# A helical minibinder against a DUF2218 domain protein

The binder covers a surface of helices and an adjoining loop on a DUF2218 domain-containing protein from Alphaproteobacteria. Phenylalanine and histidine rings lie there among charged side chains, most of them positive.

Target sequence: MADDLHDGGGDEPPVTGSVSVARVPTRSAGRYLQQLAKHWSHKMAVCFTAEEGTIDFPNGARLAMRAAGETLDLELTVPADGDVARMREVVASHLDRFAFREAPLTFDWRDGIT

Starting binder, 74 residues: SYEKMKEYYEKYSKILRKRLKAAKKAGKSKKEIRKLLNQLIKELAKKADEEGKPDLGYAIEVLEDDLEEEFLEQ

In silico complex, binder last:
């Protein structure tokens, strides 16, 4: 049995993070995905292909990206002790920089549903 | 901000394109043009880092991709 069981009995209740999702309309999804992944690849753990990518931030947040033709699909997971609004802004502001020709992009962040 | 990044992009796009077009007109090979582009990008990136200008750094990243596409990938 795995030893990474969630601790449900301590003074700190089990704390789950949040999930934010956005489907960003753009015809350049693959371009921005690769630009963002390359930008952070020398600073943190990044894996990407032409159509998918993940970025593991030092603060424990994670961004998953998928180039879906007419959208850049984003899934941002933020630890329970993290600042969701701040991380949304970090992701959006960086993408807007790479997408300066069509910025601002439309993120319309939504909470992920379980 | 993306507006500041756009200003840097437009400024250095003109400068780097002038250098790359001159090299192409001078008959430099694609290998030689790639070396020149890499050198110019490295110099600008060092400048952005030393001067604490992250928006210039972002502009350089986009500019490198655009210039590779234009001069080296057709």
């Amino acid at each position: 049995m795995a030893d990474d069981l969630h601790d449900g009995g301590g003074d700190e209740p089990p704390v789950t993070g949040s999930v934010s999702v956005a489907r960003v309309p753009t015809r350049s999804a693959g371009r921005y995905l690769q630009q963002l992944a390359k930008h952070w690849s020398h600073k943190m753990a990044v894996c990407f292909t032409a159509e998918e990518g993940t970025i593991d931030f030092p603060n424990g947040a994670r961004l998953a990206m998928r180039a879906a033709g007419e959208t850049l699909d984003l899934e941002l997971t933020v630890p329970a002790d993290g600042d969701v609004a701040r991380m949304r802004e970090v992701v959006a502001s960086h993408l807007d920089r790479f997408a300066f020709r069509e910025a601002p992009l439309t993120f319309d962040w939504r909470d992920g549903i379980t | 901000s993306y507006e500041k990044m756009k200003e840097y992009y437009e400024k250095y796009s003109k400068i780097l394109r002038k250098r790359l077009k001159a090299a192409k007109k001078a008959g430099k090979s694609k290998k030689e043009i790639r070396k020149l582009l890499n050198q110019l990008i490295k110099e600008l990136a060092k400048k952005a880092d030393e001067e604490g200008k992250p928006d210039l750094g972002y502009a350089i990243e986009v500019l490198e991709d655009d210039l590779e596409e234009e001069f080296l990938e057709q």

All structures and binding outcomes here are computational estimates, and none has been measured. The binder meets the target through helices 1 and 3. Each mutant is made from, and compared with, the working design, meaning the best so far.

## Helix 3 and the neighboring face of helix 1

The first mutant combines D55E, E61K and V62R on helix 3. Binder D55 forms a salt bridge with target R97, E61 hydrogen-bonds to target H39, and both E61 and V62 rest against target F98. Predicted binding after these changes is greatly reduced. No reliable bound arrangement emerges, possibly because the new positive charges face an already positive surface. The starting sequence remains the working design.

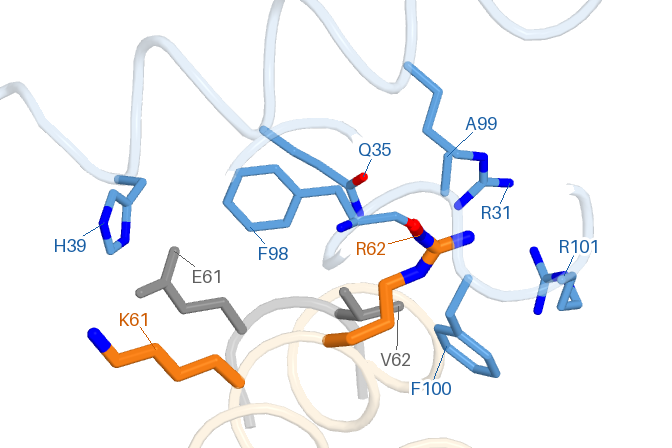
V62R and E61K near target H39, F98 and R101, with old side chains gray, new ones orange and target residues blue. In every panel, a dashed line is a polar contact in that particular model; the discussion ignores those that don't recur across predictions.

Next come K6L and Y9K on helix 1, with E61M. Binder K6 and Y9 lie against target F100, Y9 hydrogen-bonds to target R101, and E61 meets target H39 and F98. Modelled binding under these changes is severely impaired, and the binder cannot be placed with confidence. Trading an aromatic ring for a lysine near R101 may be costly, though no single change is isolated.

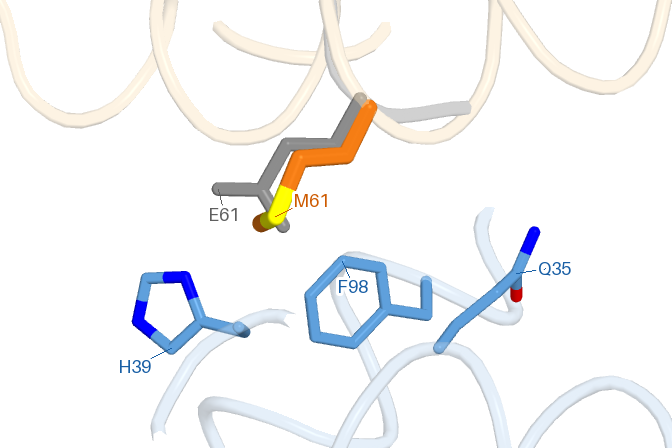
E61M near target Q35, H39 and F98, with the mutant laid onto the earlier design's pose.

D55E lengthens the acid paired with target R97, while E69D shortens a helix 3 acid that grazes target R31. The computed hold on the target is much looser, with no dependable pose. Both changes conserve charge, which suggests that the reach of at least one acid matters.

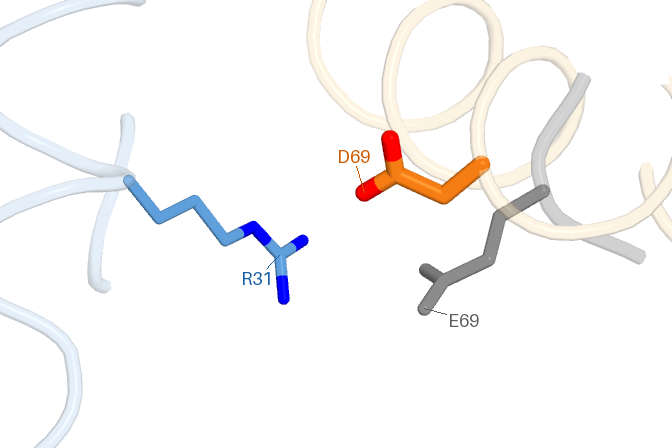
E69D beside target R31.

Y2M replaces a helix 1 ring lying against target D96, F100 and A103, and P54N alters a helix 3 position without lasting target contact. In this binder, the pair leaves predicted binding about the same. M2 touches target D96, R97 and F100, and binder D65 gains a hydrogen bond to target Q35. Methionine may be large enough to stand in for the ring. Neither change is carried forward.

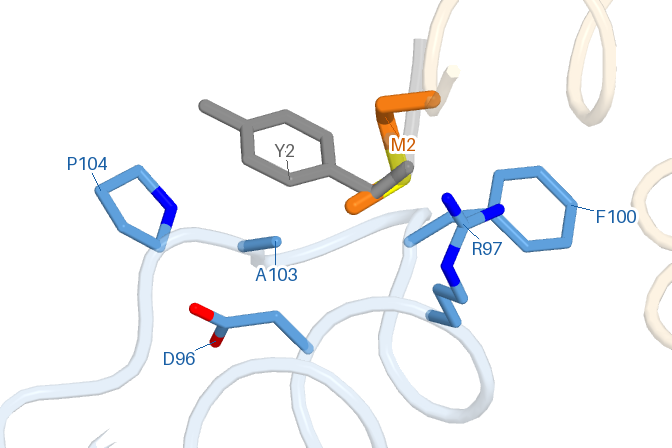
Y2M among target D96, R97, F100 and A103.

## Around target H39, H94 and F98

K6E reverses the charge of a side chain touching target F100, and E61D shortens the acid that meets target H39 and F98. Binding after these changes is predicted to be reduced. The placement is too uncertain for contacts to explain why, and the working design stays.

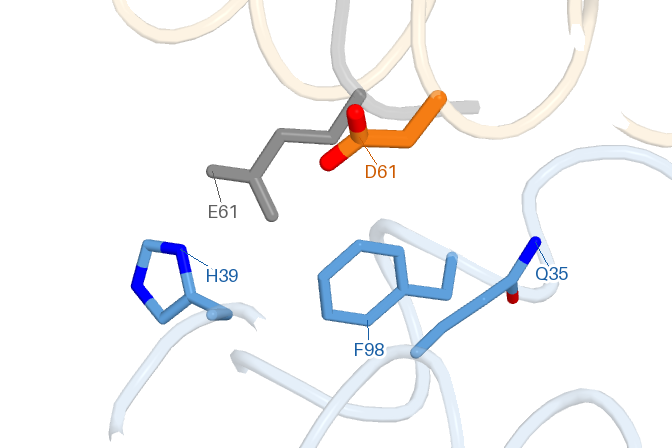
E61D near target Q35, H39 and F98.

E61D now comes with S1G and Y58F. Binder S1, at the chain's tip, brushes target R97, and E61 meets target H39 and F98. On helix 3, Y58 sits against target H39, H94 and R97 and hydrogen-bonds to H94. Computed binding under this combination is impaired. F58 loses that hydrogen bond but reaches target F98, while D61 keeps its bond to H39 without the accompanying packing. G1 has no stable contact, binder Y2 shifts from target F100 to R97, and binder D65 bonds to target Q35. Poorer packing may contribute, and E61D is a suspect because the previous mutant shares it.

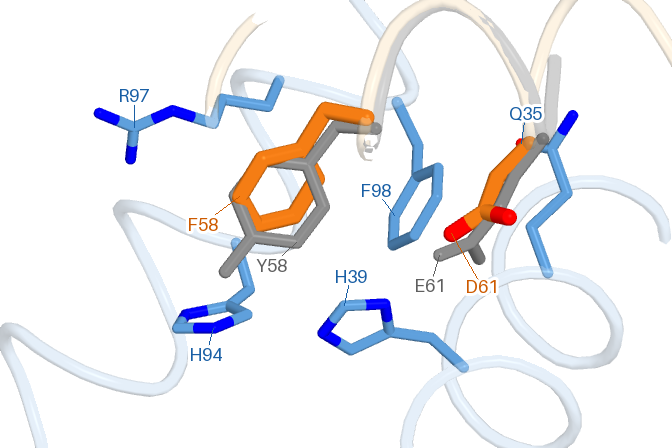
Y58F and E61D beside target H39, H94, R97 and F98.

Y2V, Y58V and D66N span both contacting helices. Binder Y2 covers target D96, F100 and A103, Y58 meets target H39, H94 and R97, and D66 on helix 3 forms salt bridges with target R31 and R101. The expected hold on the target is far looser, and no convincing complex appears. Shrinking the rings and removing a charge plausibly costs both packing and electrostatic attraction.

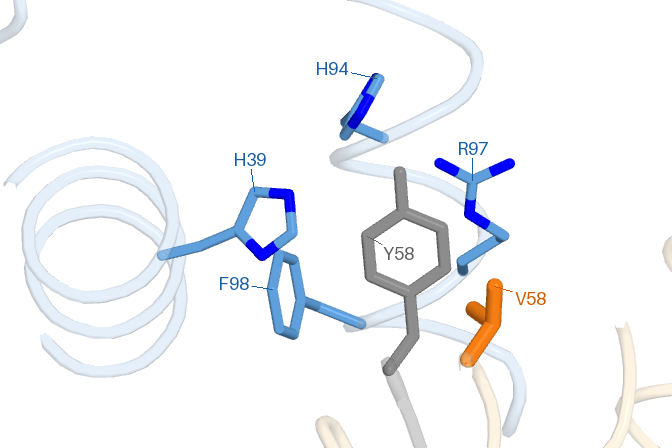
Y58V facing target H39, H94, R97 and F98.

Another mutant carries M5R, V62T and D65Q. Binder M5 on helix 1 lies against target R97 and F100, V62 touches target F98, and D65 on helix 3 pairs with target K38. Together, these changes sharply reduce predicted binding and leave the pose unresolved. An arginine beside R97 may be repelled, and a hydroxyl may suit F98 less well than a methyl group does.

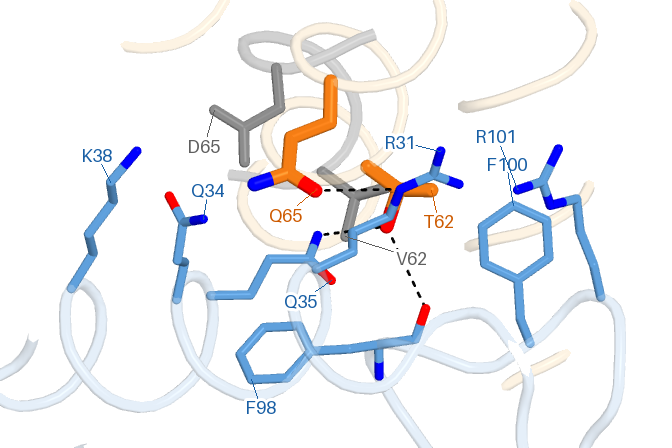
D65Q and V62T near target Q35, K38 and F98.

M5L and S13A on helix 1 are combined with E61M. Binder M5 touches target R97 and F100, S13 has no regular target partner, and E61 meets target H39 and F98. Predicted binding after these changes is improved, and this becomes the working design.

L5 keeps the same partners, and A13 stays out of the interface. M61 gives up the hydrogen bond to H39 but lies along target Q35, K38, H39 and F98. Binder Y2 gains target R97, while binder D65 exchanges its salt bridge with target K38 for a hydrogen bond to Q35. A flexible nonpolar chain at 61 may cover this patch without the cost of stripping water from a carboxylate. Alanine also favors helices, so the credit may be shared.

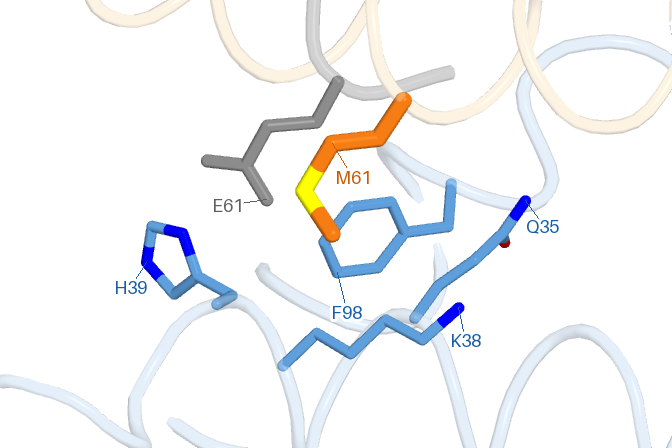
E61M against target Q35, K38, H39 and F98.

L5F, Y58N and D66Q follow. Binder L5 touches target R97 and F100, Y58 nestles among target H39, H94, R97 and F98, and D66 pairs with target R31 and R101. Modelled binding under these changes is heavily impaired, with no trustworthy placement. Loss of the ring at 58, loss of the acid at 66 and crowding at 5 are all possible causes.

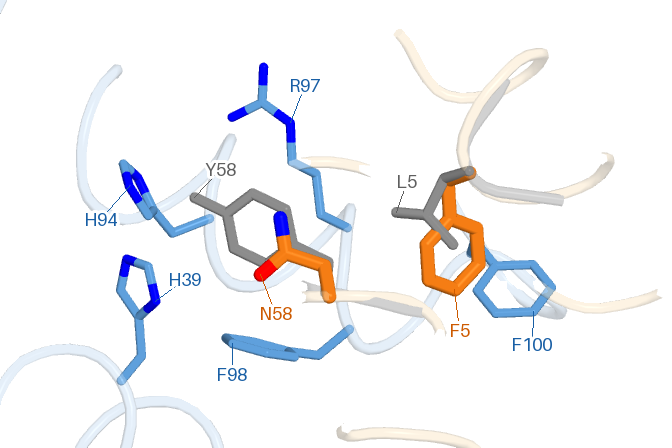
Y58N and L5F near target H94, R97, F98 and F100, superimposed on the earlier design's pose.

K6E is now paired with Y58F. Binder K6 rests on target F100, and Y58 hydrogen-bonds to target H94 while also touching H39, R97 and F98. The computed hold on the target is tighter, and both changes enter the working design.

E6 still touches F100, and F58 keeps the ring's packing partners without the hydrogen bond, which therefore seems dispensable. The added negative charge may suit the target's nearby arginines. Each change appears earlier in a weaker mutant containing E61D. That strengthens the suspicion against aspartate at 61, although the backgrounds differ.

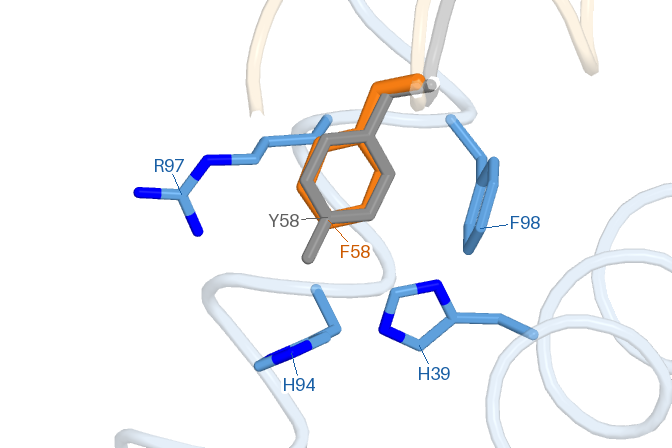
Y58F among target H39, H94, R97 and F98.

## Around target F100 and the flanking arginines

L5D, M61E and V62A alter a group of nonpolar contacts. Binder L5 meets target R97 and F100, M61 spans target Q35, K38, H39 and F98, and V62 touches target F98 and F100. In this binder, the changes greatly reduce predicted binding. D5 forms a salt bridge with R97 and E61 hydrogen-bonds to H39, but the packing at 61 disappears and A62 only skims Q35 and F100. Binder D55 swaps its salt bridge to R97 for a backbone hydrogen bond, and binder D65 loses its bond to Q35. The new polar contacts apparently cannot repay the lost packing.

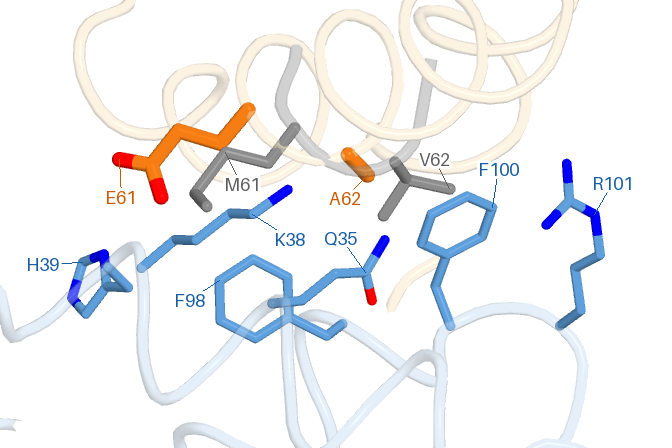
M61E and V62A near target Q35, H39, F98 and F100.

G52K in the loop before helix 3 and A59V within that helix change positions with no persistent target contact. Binding after these changes is predicted to improve, and both join the working design. K52 still has no steady partner, V59 lightly brushes target F100, and binder Y2 loses contact with target R97. These contacts do not readily explain the gain. Valine may fill a little space at the interface edge, or either change may help the binder's own fold.

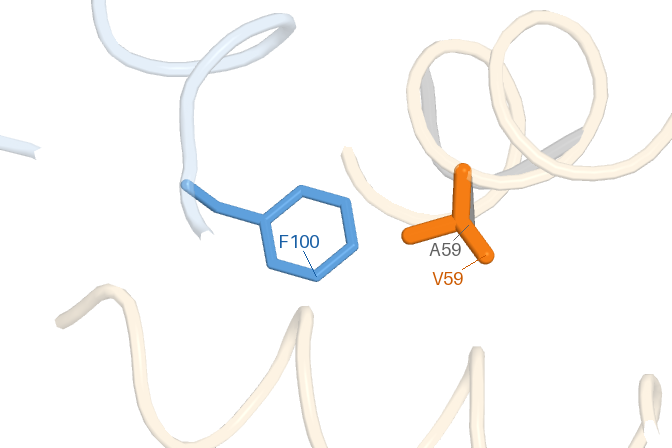
A59V beside target F100.

K47F changes a helix 2 residue outside the interface, and V62L enlarges the side chain against target F98 and F100. Computed binding under this pair is severely impaired, and the model finds no settled arrangement. The space at 62 may fit valine closely, in keeping with the losses in mutants carrying arginine, threonine or alanine there. An effect of F47 on the fold cannot be excluded.

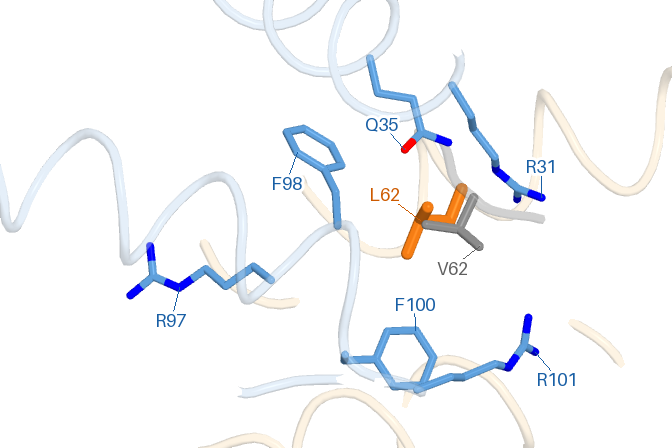
V62L near target F98, F100 and R101.

Y9N replaces a ring lying on target F100, and D66P replaces the acid paired with target R31 and R101. The predicted hold on the target is much looser, with no credible pose. Besides removing the charge, proline probably distorts helix 3, since it lacks the backbone hydrogen needed for helical bonding. Asparagine also offers F100 far less surface.

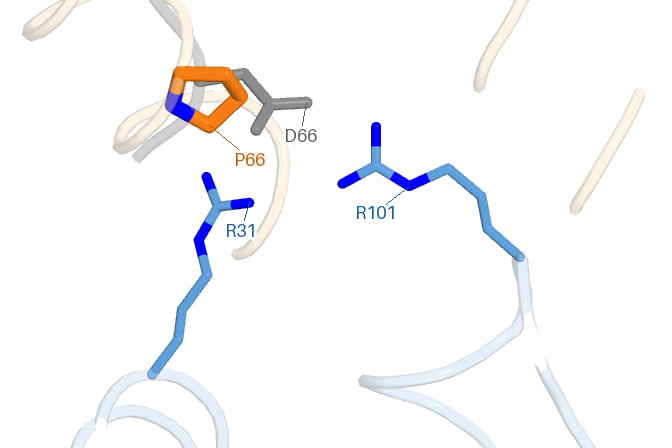
D66P beside target R31 and R101, with the mutant placed on the earlier design's pose.

L5D and M61E return, this time with E6K. Binder L5 touches target R97 and F100, E6 touches F100, and M61 lies along target Q35, K38, H39 and F98. These changes strongly reduce modelled binding. D5 again forms a salt bridge with R97, and K6 retains F100. E61 bonds to H39 and touches F98 but no longer covers Q35 or K38, and binder D65 loses its bond to Q35. Because V62 is intact here, the shared acids at 5 and 61 look like a liability, though their effects are not separated.

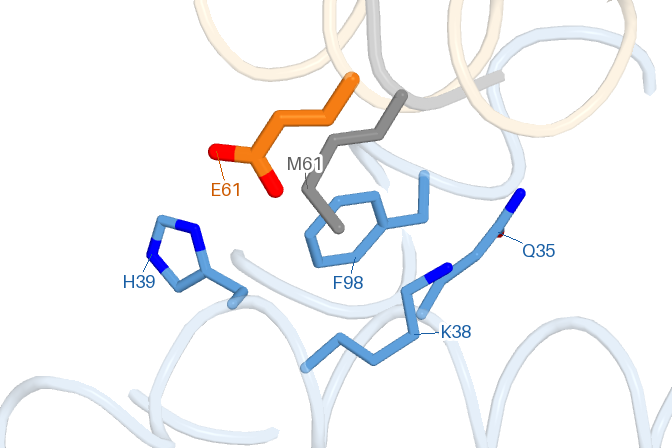
M61E facing target Q35, K38, H39 and F98.

Y2L, L5K and E10R all fall on helix 1. Binder Y2 hydrogen-bonds to target D96 and covers F100 and A103, L5 meets target R97 and F100, and E10 has no consistent contact. Predicted binding after these changes is greatly reduced, and the binder's position is uncertain. A more positive helix may be repelled by the target's arginines, adding to the loss of the tyrosine's contacts.

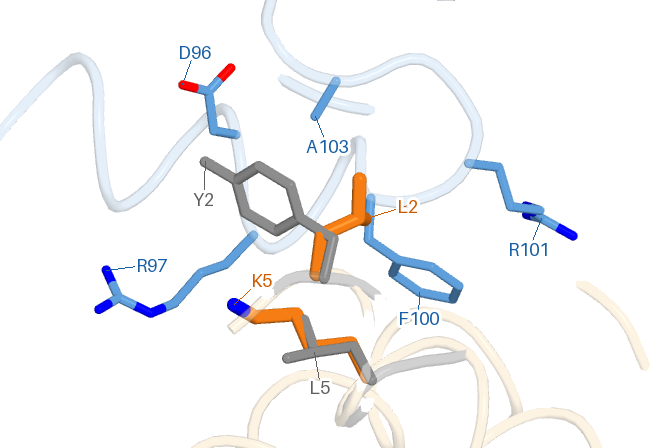
Y2L and L5K near target D96, R97, F100 and A103, overlaid on the earlier design's pose.

L5F enlarges the residue against target R97 and F100, while E69M removes an acid at the fringe of target R31. Expected binding under these changes is badly impaired, and no reliable complex forms in the model. Both mutants carrying F5 fare poorly, so the ring may be too bulky, but the same pattern holds for both mutants that alter E69.

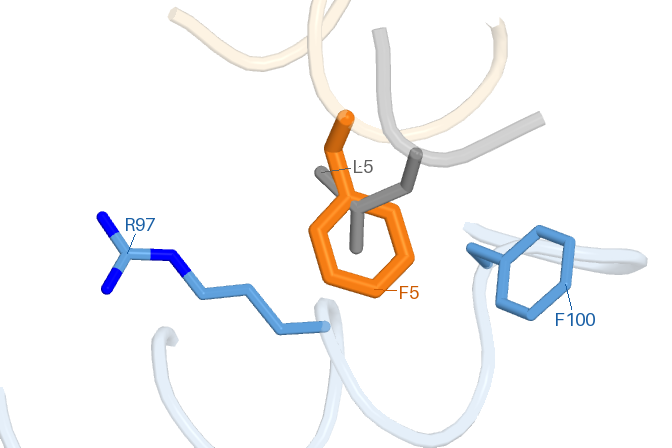
L5F beside target R97 and F100.

M61T shortens the side chain spanning target Q35, K38, H39 and F98, and D66Q neutralizes the partner of target R31 and R101. The computed hold on the target is far looser. T61 reaches only Q35 and F98, Q66 merely grazes R101, and binder E6 loses target F100. Reduced packing and missing salt bridges probably both contribute.

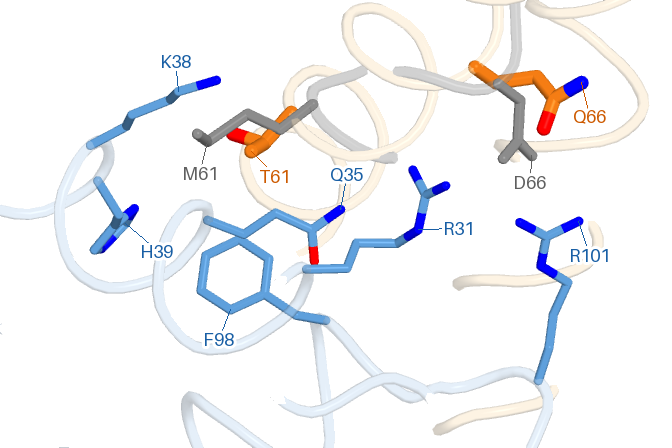
M61T and D66Q near target R31, Q35, F98 and R101.

## The whole interface

The best design carries M5L, K6E, S13A, G52K, Y58F, A59V and E61M, and its predicted binding is far better than that of the starting binder.

Final sequence: SYEKLEEYYEKYAKILRKRLKAAKKAGKSKKEIRKLLNQLIKELAKKADEEKKPDLGFVIMVLEDDLEEEFLEQ

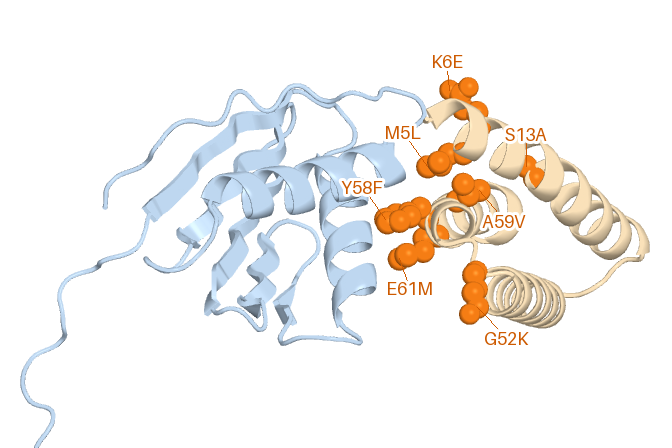
The final complex, with the target pale blue, the binder pale orange and side chains that differ from the start as orange spheres.

The predictions favor a nonpolar center on binder helix 3. It has an aromatic ring at 58 among target H39, H94, R97 and F98, methionine at 61 reaching across to target Q35 and K38, and a compact valine at 62 against target F98 and F100. On helix 1, binder Y2, L5, E6 and Y9 gather around target F100, with methionine apparently tolerated at 2. Around this center, the favored design keeps acids: D55 for target R97, D65 for target R31 and Q35, and D66 for target R31 and R101.

The predictions disfavor charged or aromatic residues at binder position 5, loss of the rings at 9 and 58, short or charged residues at 61, replacement of V62 and removal of the acid at 66. Since every mutant combines changes, these preferences are inferences. Overall, they favor close packing over the target's rings, with the salt bridges kept at the rim.